The target was an ABC transporter ATP-binding protein from Streptococcus pneumoniae, possibly a single domain of it. Its site spanned strands and loops bearing both hydrophobic and charged side chains.

Target sequence: MATFIGRTNIIPANLEKRSDGAYIVFSDGYALRMPALDQVEEQAIHVSIRPEEFIKDESGDIEGTISDSVYLGLNTEYFIETGFASKIQVSEESTFEEELQKGNRIRLRINTQKLNIFSADGSQNLIKGVNHGM

Starting binder, a helical minibinder of 93 residues: NEEDIERRLERIRKFRRIEEALEKIAEILEEYFDDDMVDFIIYLIEEIIENGTFDEYRMFEILGKFAKDDDQAYEIFERLWPLLEELEKLINQ

Predicted complex (target, then binder):
């Protein structure tokens, strides 16, 4: 299968309830606190994360390895293998500095304020009316 | 070298053609669904193309999950199908 540029990353996960509230829990155990989901019952979910909402950050919680990159002018698209996904797409504004290459390690964080969370079958957006329905 | 540069340019053109096809598909879907739902529907389409199960039946099945009824699903299917065929060819080349 050839790598191609999609619109968003959609990643299977689970909504878990812990003592302090709701968490999104990815397949490798990476977990994010999501207060917007505190009143939603535990269930399998899909997490939608736009390529620009994965942010390069040396202090980030997510480690990955670049599997491919495409320079498109104003933006560079990176394809990255992580513990919870064999491929995520990350979009970064291009700079004059050398872009990261296949095999390079990268650290990322997720902008949790810009996520969409779907029921497993995609029929419901579980956080609509909080950050995106306004 | 020149051959390597040309291969890189061809790859960029392919990605831009795919992006253009996806945007046209999204524009049609946005007539029926909210933006977040459009992203999810396109993800399902991308999944069946990437895993090699793309056909008319799977597309109608996907649209049927979100459309208000079968008439709407059929209308959307007819409008999308030429673009979906183009997308599949681009992705698999």
């Amino acid at each position: 299968m050839a790598t191609f540029i999609g619109r968003t990353n959609i990643i299977p996960a689970n909504l878990e309830k812990r003592s302090d509230g709701a968490y999104i829990v990815f397949s490798d155990g990476y977990a994010l606190r999501m207060p917007a989901l505190d009143q939603v019952e535990e269930q399998a979910i899909h997490v939608s994360i736009r390529p620009e909402e994965f942010i390069k950050d040396e202090s980030g919680d997510i480690e990955g390895t670049i599997s491919d990159s495409v320079y498109l002018g104003l933006n560079t698209e990176y394809f990255i293998e992580t513990g919870f996904a064999s491929k995520i797409q990350v979009s970064e504004e291009s700079t004059f500095e050398e872009e990261l290459q296949k095999g390079n390690r990268i650290r990322l964080r997720i902008n949790t304020q810009k996520l969409n969370i779907f029921s497993a079958d995609g029929s419901q957006n579980l956080i609509k009316g909080v950050n995106h329905g306004m | 070298n020149e051959e390597d540069i040309e291969r890189r340019l061809e790859r960029i053109r392919k990605f831009r053609r795919i992006e253009e096809a996806l945007e046209k598909i999204a524009e049609i879907l946005e007539e029926y669904f909210d933006d977040d739902m459009v992203d999810f529907i396109i993800y399902l389409i991308e999944e069946i193309i990437e895993n090699g199960t793309f056909d008319e039946y799977r597309m109608f099945e996907i649209l049927g999950k979100f459309a208000k009824d079968d008439d709407q699903a059929y209308e959307i299917f007819e409008r999308l199908w030429p673009l979906l065929e183009e997308l599949e060819k681009l992705i698999n080349q």

All structures and binding effects here were predicted, and none was measured. Each design made several swaps in the template, the best binder so far, and was compared with it.

Adding p.Arg11Lys, p.Ile12Ala, p.Glu19Met and p.Phe40Tyr to the starting binder was predicted to tighten binding. On helix 2, Tyr40 stayed against the target's Ile10 and Phe118 and added a hydrogen bond to its His46. On helix 1, Met19 gained a hydrophobic contact with target Ile5, Lys11 kept the salt bridge to target Asp68, and Ala12 drew back from target Leu72. No swap could be credited alone. This design became the template.

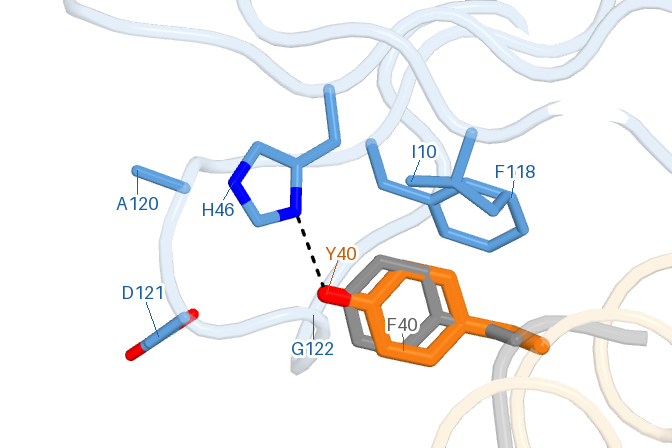
The p.Phe40Tyr swap near target Ile10, His46 and Phe118, with the old side chain gray, the new one orange and target residues blue. Throughout, dashed lines are the polar contacts of just the one model drawn; some don't hold up in repeat predictions, and the text doesn't count them.

After p.Lys11Leu, p.Phe15Leu, p.Tyr40Lys and p.Tyr43Phe, modelled binding deteriorated sharply. No reliable placement emerged, so the new contacts were unknown. Plausible costs were the lost charge opposite target Asp68 and the removal of the rings at binder positions 15 and 40 from largely hydrophobic surroundings.

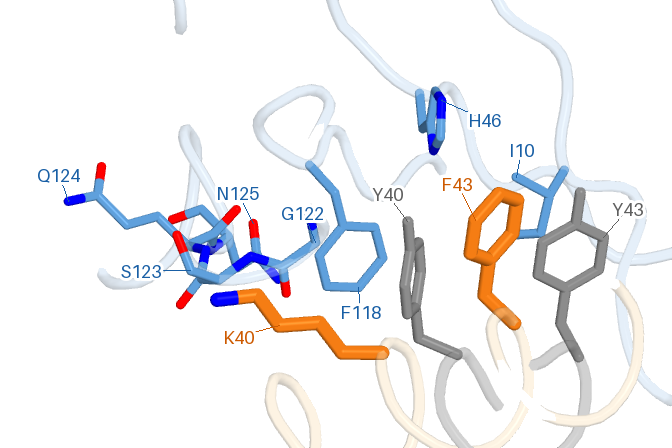
The p.Tyr40Lys and p.Tyr43Phe swaps near target Ile10, His46 and Phe118, with the variant laid onto the template's pose.

With p.Arg8Lys, p.Lys11Arg, p.Glu50Leu and p.Phe66His, the complex was expected to be about as stable as before. Arg11 paired with target Asp68 as lysine had. Binder position 8 lost its salt bridge to target Glu99, while His66 hydrogen-bonded to the backbone of target Gly122. The template stayed.

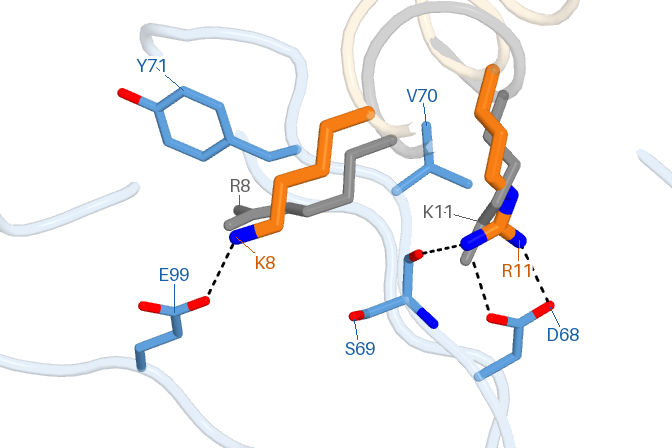
The p.Lys11Arg and p.Arg8Lys swaps with target Asp68, Ser69 and Glu99.

Between the template and a design with p.Phe15Asn, p.Glu30Ser, p.Val38Ile and p.Asp39Asn, predictions strongly favored the template. The small, polar Asn15 lost the ring's contacts with target Ile5 and Glu77. Neutralizing binder positions 30 and 39 removed their salt bridges to target Arg7 and, for position 39, target Arg50. The binder also shifted.

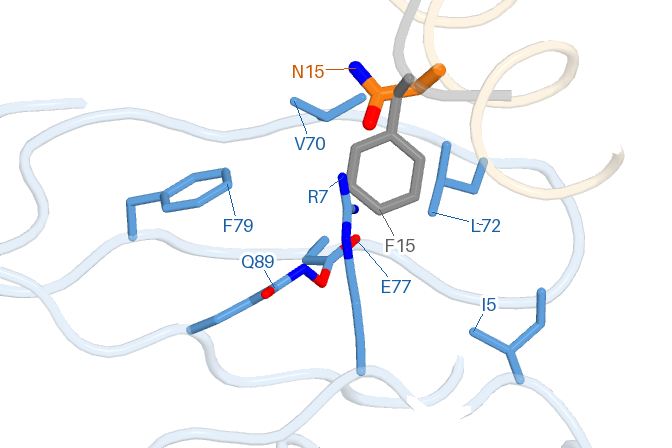
The p.Phe15Asn swap with target Ile5, Val70, Leu72 and Glu77.

Introducing p.Arg16Glu, p.Met19Leu, p.Leu22Ser and p.Glu50Leu made little difference to computed binding, and the template was kept. Glu16 still lay against target Leu72 but lost the hydrogen bond to its backbone. Leu19 and Ser22 only grazed the target. The binder's Phe15 traded target Ile5 for Phe4 and Phe79, perhaps compensating.

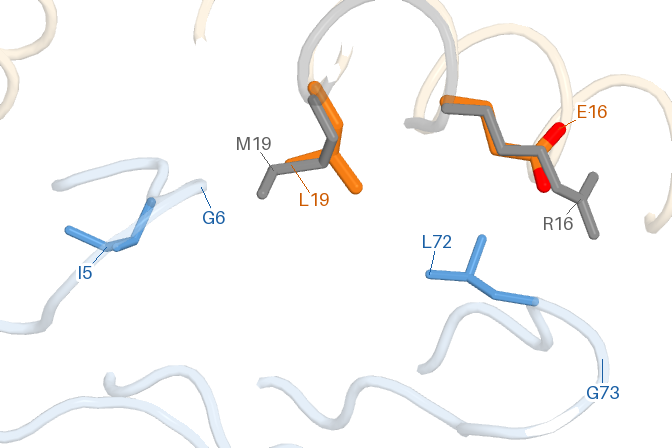
The p.Met19Leu and p.Arg16Glu swaps with target Ile5, Gly6 and Leu72.

Following p.Asp39Ser, p.Tyr43Leu, p.Glu46Asp and p.Glu50Asp, predicted binding fell steeply. Ser39 could not replace aspartate's salt bridges to target Arg7 and Arg50, the likeliest cause. Leu43 still reached target Ile10, although the binder's Tyr40 no longer did.

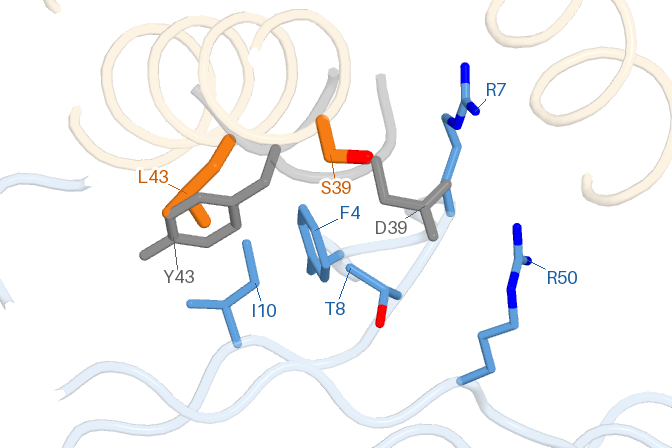
The p.Asp39Ser and p.Tyr43Leu swaps with target Arg7, Ile10 and Arg50.

Once the binder acquired p.Arg7Glu, p.Asp35Glu, p.Asp36Pro and p.Tyr43Trp, the modelled complex was more stable. The longer Glu35 formed salt bridges with target Arg7 and Arg50, where aspartate had only brushed Arg50. Trp43 spread its larger ring beyond target Ile10 to Phe4 and His46. Pro36 gave up a hydrogen bond to target Asn125 but might have suited the start of helix 2, while binder position 7 remained off the interface. All four swaps entered the new template.

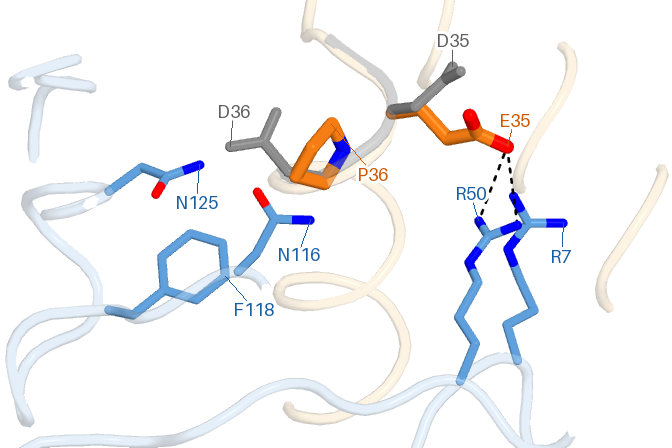
The p.Asp36Pro and p.Asp35Glu swaps with target Arg7, Arg50, Asn116 and Asn125.

Of the template and a design carrying p.Ala12Leu, p.Leu22Tyr, p.Ile42Leu and p.Glu50Trp, the template was by far the better predicted binder. Tyr22 left target Gly6 and Arg7 for Phe4, and Leu12 found no lasting partner. The binder moved and its Lys11 parted from target Asp68, suggesting that the added bulk fitted poorly.

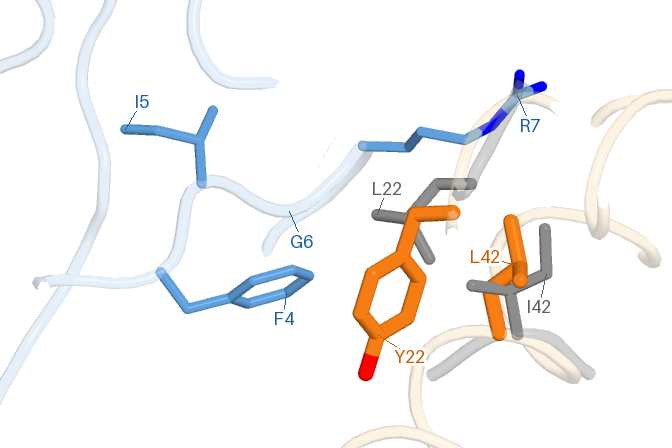
The p.Leu22Tyr and p.Ile42Leu swaps with target Phe4, Gly6 and Arg7.

Adding p.Lys11Glu, p.Ile18Met, p.Glu35Lys and p.Pro36His was expected to make binding much weaker. Two charge reversals broke salt bridges, leaving Glu11 near target Asp68 and Lys35 near target Arg50. Helix 1 also exchanged contacts with target Ile5 for Phe4. A hydrogen bond from His36 to target Asn116 apparently could not offset these changes.

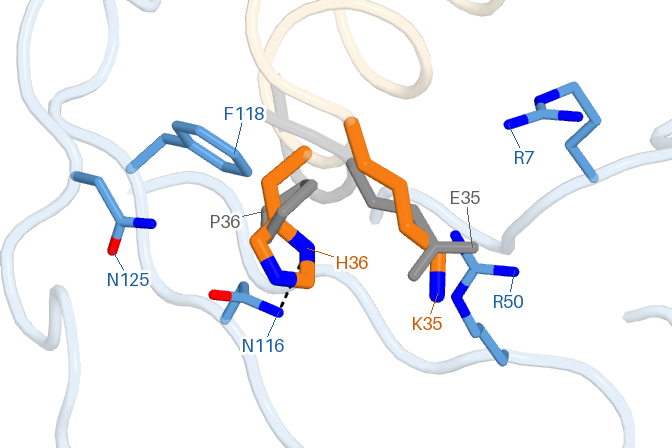
The p.Pro36His and p.Glu35Lys swaps with target Arg7, Arg50 and Asn116.

After p.Phe15Glu, p.Tyr40Phe, p.Glu47Tyr and p.Phe66Leu, computed binding worsened greatly. Glu15 formed a salt bridge with target Arg7 in a shifted pose, but lost the ring's contacts with target Ile5, Glu77 and Phe79. A charge probably suited this mostly hydrophobic patch badly. Phe40 lacked the hydroxyl that had bonded to target His46.

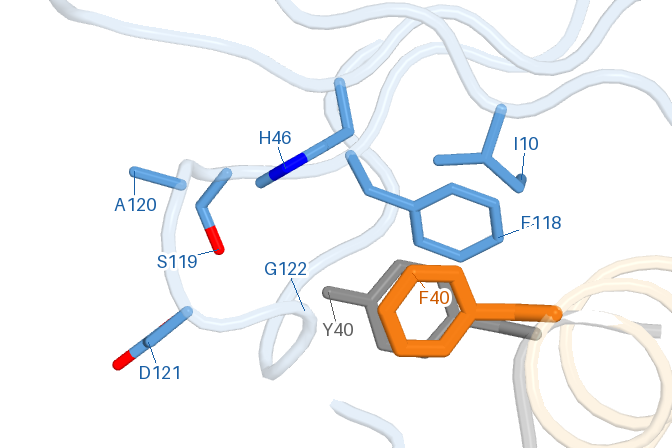
The p.Tyr40Phe swap with target Ile10, His46 and Phe118.

With p.Ala12Gln, p.Lys14Val, p.Pro36Gly and p.Glu50Trp, the complex was predicted to be less stable. Gln12 and Trp50 gained hydrogen bonds to the backbone of target Tyr71 and Phe4, respectively. However, Gly36 scarcely reached target Asn116, and the neighboring binder Glu35 lost target Arg7. Flexible glycine may have loosened the start of helix 2.

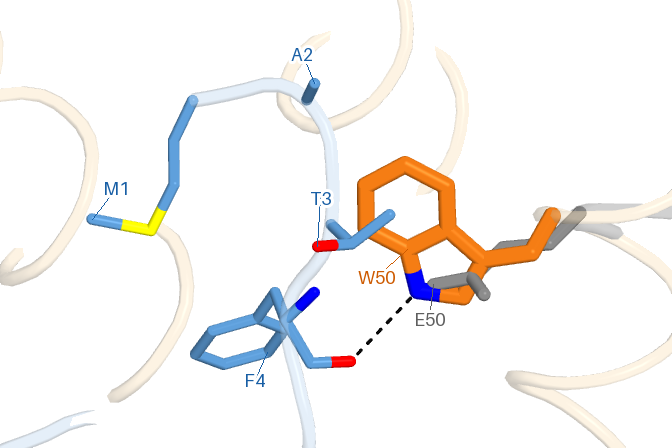
The p.Glu50Trp swap with target Ala2, Thr3 and Phe4.

Between the template and a design with p.Lys11Glu, p.Arg16Lys, p.Glu30Tyr and p.Glu50Ile, predictions favored neither, so the template stood. Tyr30 replaced a salt bridge to target Arg7 with a hydrogen bond, and Ile50 rested against target Phe4. Glu11 again faced the like charge of target Asp68, so that repulsion alone seemed unlikely to explain the earlier large loss.

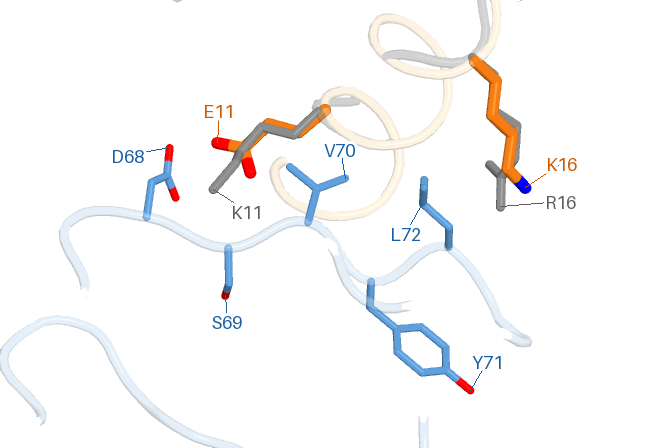
The p.Lys11Glu and p.Arg16Lys swaps with target Asp68, Ser69 and Leu72.

Introducing p.Asp34Glu, p.Asp39Leu, p.Ile42Phe and p.Phe66Ala was predicted to weaken binding greatly. In a displaced pose, Leu39 lay against target Ile10 and Phe118 instead of pairing with the two arginines, and Phe42 left target Arg7 for Phe4. Hydrophobic contact appeared to be no substitute for the aspartate's charge.

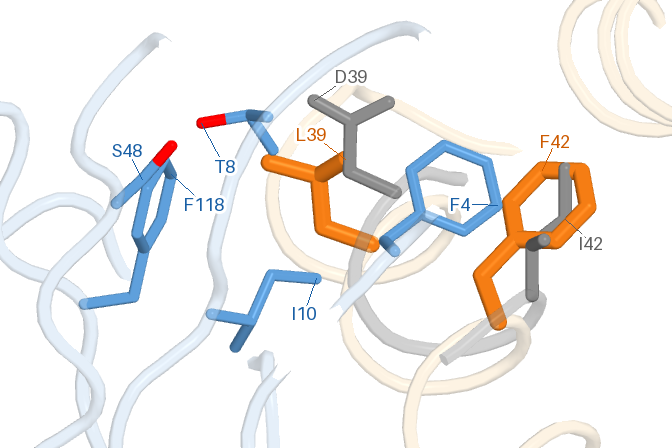
The p.Asp39Leu and p.Ile42Phe swaps near target Phe4, Ile10 and Phe118, with the old binder laid onto the new pose.

Following p.Glu35Leu, p.Ile42Ser, p.Glu50Met and p.Phe66Tyr, modelled binding remained comparable, and the template was retained. Leu35 lost its salt bridges but lay along target Arg50, while Ser42 drew away from target Arg7. New contacts from Met50 to target Ala2 and Phe4, and a hydrogen bond from Tyr66 to the backbone of target Gly122, may have balanced this.

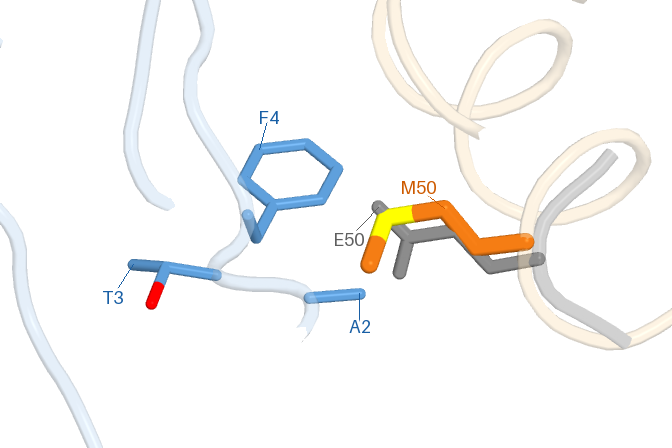
The p.Glu50Met swap with target Ala2, Thr3 and Phe4.

Once the binder acquired p.Phe15Thr, p.Pro36Asp, p.Tyr40Phe and p.Phe66Ser, the computed complex was less stable. Thr15 kept target Ile5, Val70 and Leu72 but fell short of Glu77 and Phe79, and Phe40 lost the hydrogen bond to target His46. These losses seemed to outweigh the polar links from Asp36 to target Asn125 and Lys128.

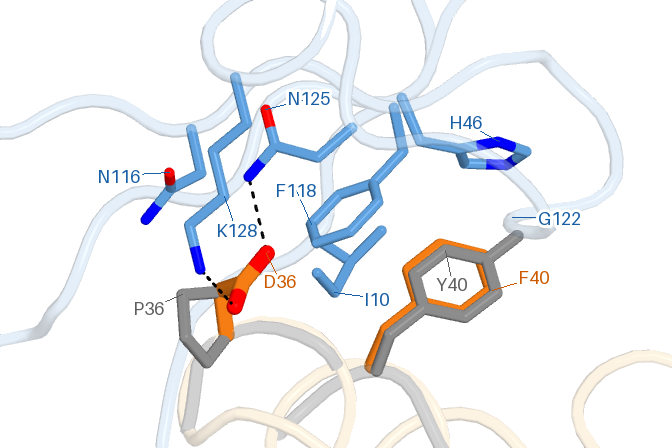
The p.Tyr40Phe and p.Pro36Asp swaps with target His46, Phe118, Asn125 and Lys128.

Against a design with p.Lys14Arg, p.Met19Ala, p.Ala26Pro and p.Glu50Gln, the template was predicted to bind far better. Ala19 no longer reached target Ile5. Pro26 still touched target Arg7, but a proline within helix 1 could have distorted it. Consistent with that, the pose changed and the binder's Lys11 lost target Asp68.

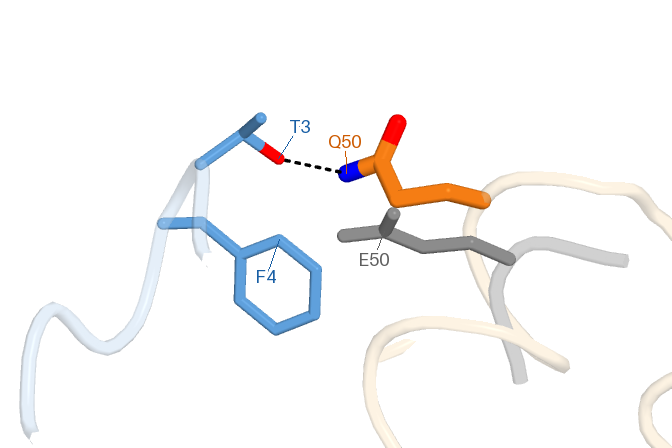
The p.Glu50Gln swap with target Thr3 and Phe4.

Adding p.Phe15Gln, p.Asp34Glu, p.Trp43Gln and p.Glu46Leu was expected to weaken binding. Gln15 hydrogen-bonded to the backbone of target Thr3 and Ile5 but gave up Leu72, Glu77 and Phe79. Gln43 retained only target Ile10. The new polar bonds apparently did not repay the loss of two aromatic rings.

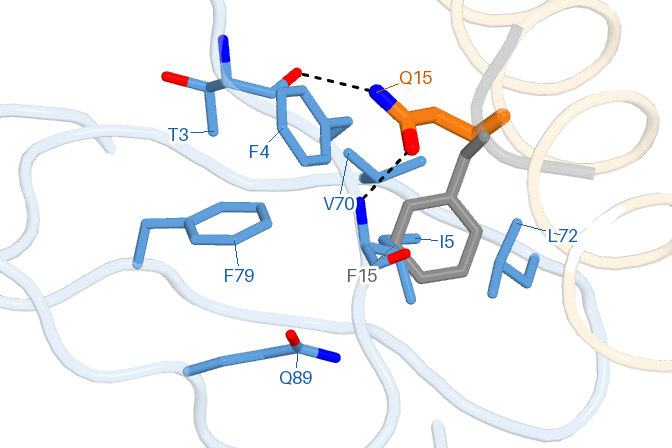
The p.Phe15Gln swap with target Thr3, Ile5, Leu72 and Phe79.

The best design, predicted to bind better than the start and with a confidently modelled interface, carried p.Arg7Glu, p.Arg11Lys, p.Ile12Ala, p.Glu19Met, p.Asp35Glu, p.Asp36Pro, p.Phe40Tyr and p.Tyr43Trp.

Its sequence: NEEDIEERLEKARKFRRIMEALEKIAEILEEYFDEPMVDYIIWLIEEIIENGTFDEYRMFEILGKFAKDDDQAYEIFERLWPLLEELEKLINQ

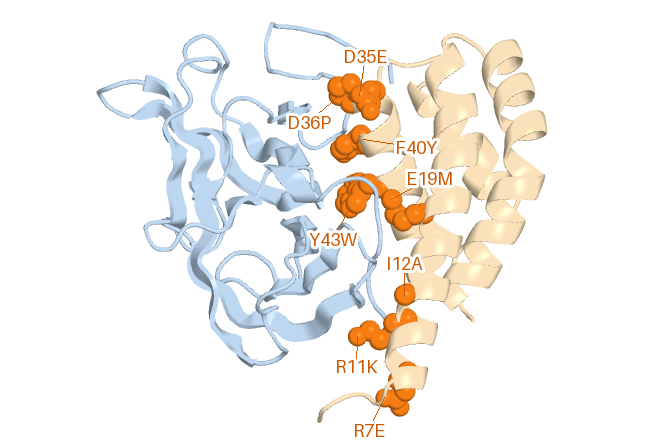
The whole final complex, with the target pale blue, the binder pale orange and side chains differing from the start as orange spheres.

The predictions favored a binder with aromatic anchors on both contacting helices: Phe15 against the target's Ile5, Val70, Leu72 and Phe79, Tyr40 against its Ile10, His46 and Phe118, and Trp43 reaching its Phe4. They also favored an acid at binder position 39, facing target Arg7 and Arg50. Every design that replaced Phe15 or Asp39 fared worse, although no swap was tested alone.

The binder's Glu30, Glu35 and Lys11 supplied complementary charges, but each could be replaced without net predicted loss in some combination. Binder positions 16, 50 and 66 also tolerated change. The predictions argued against smaller or polar residues at binder position 15 and neutral ones at 39, and more tentatively against lysine at 35, glycine at 36, added bulk at 12 and 22, and proline inside helix 1.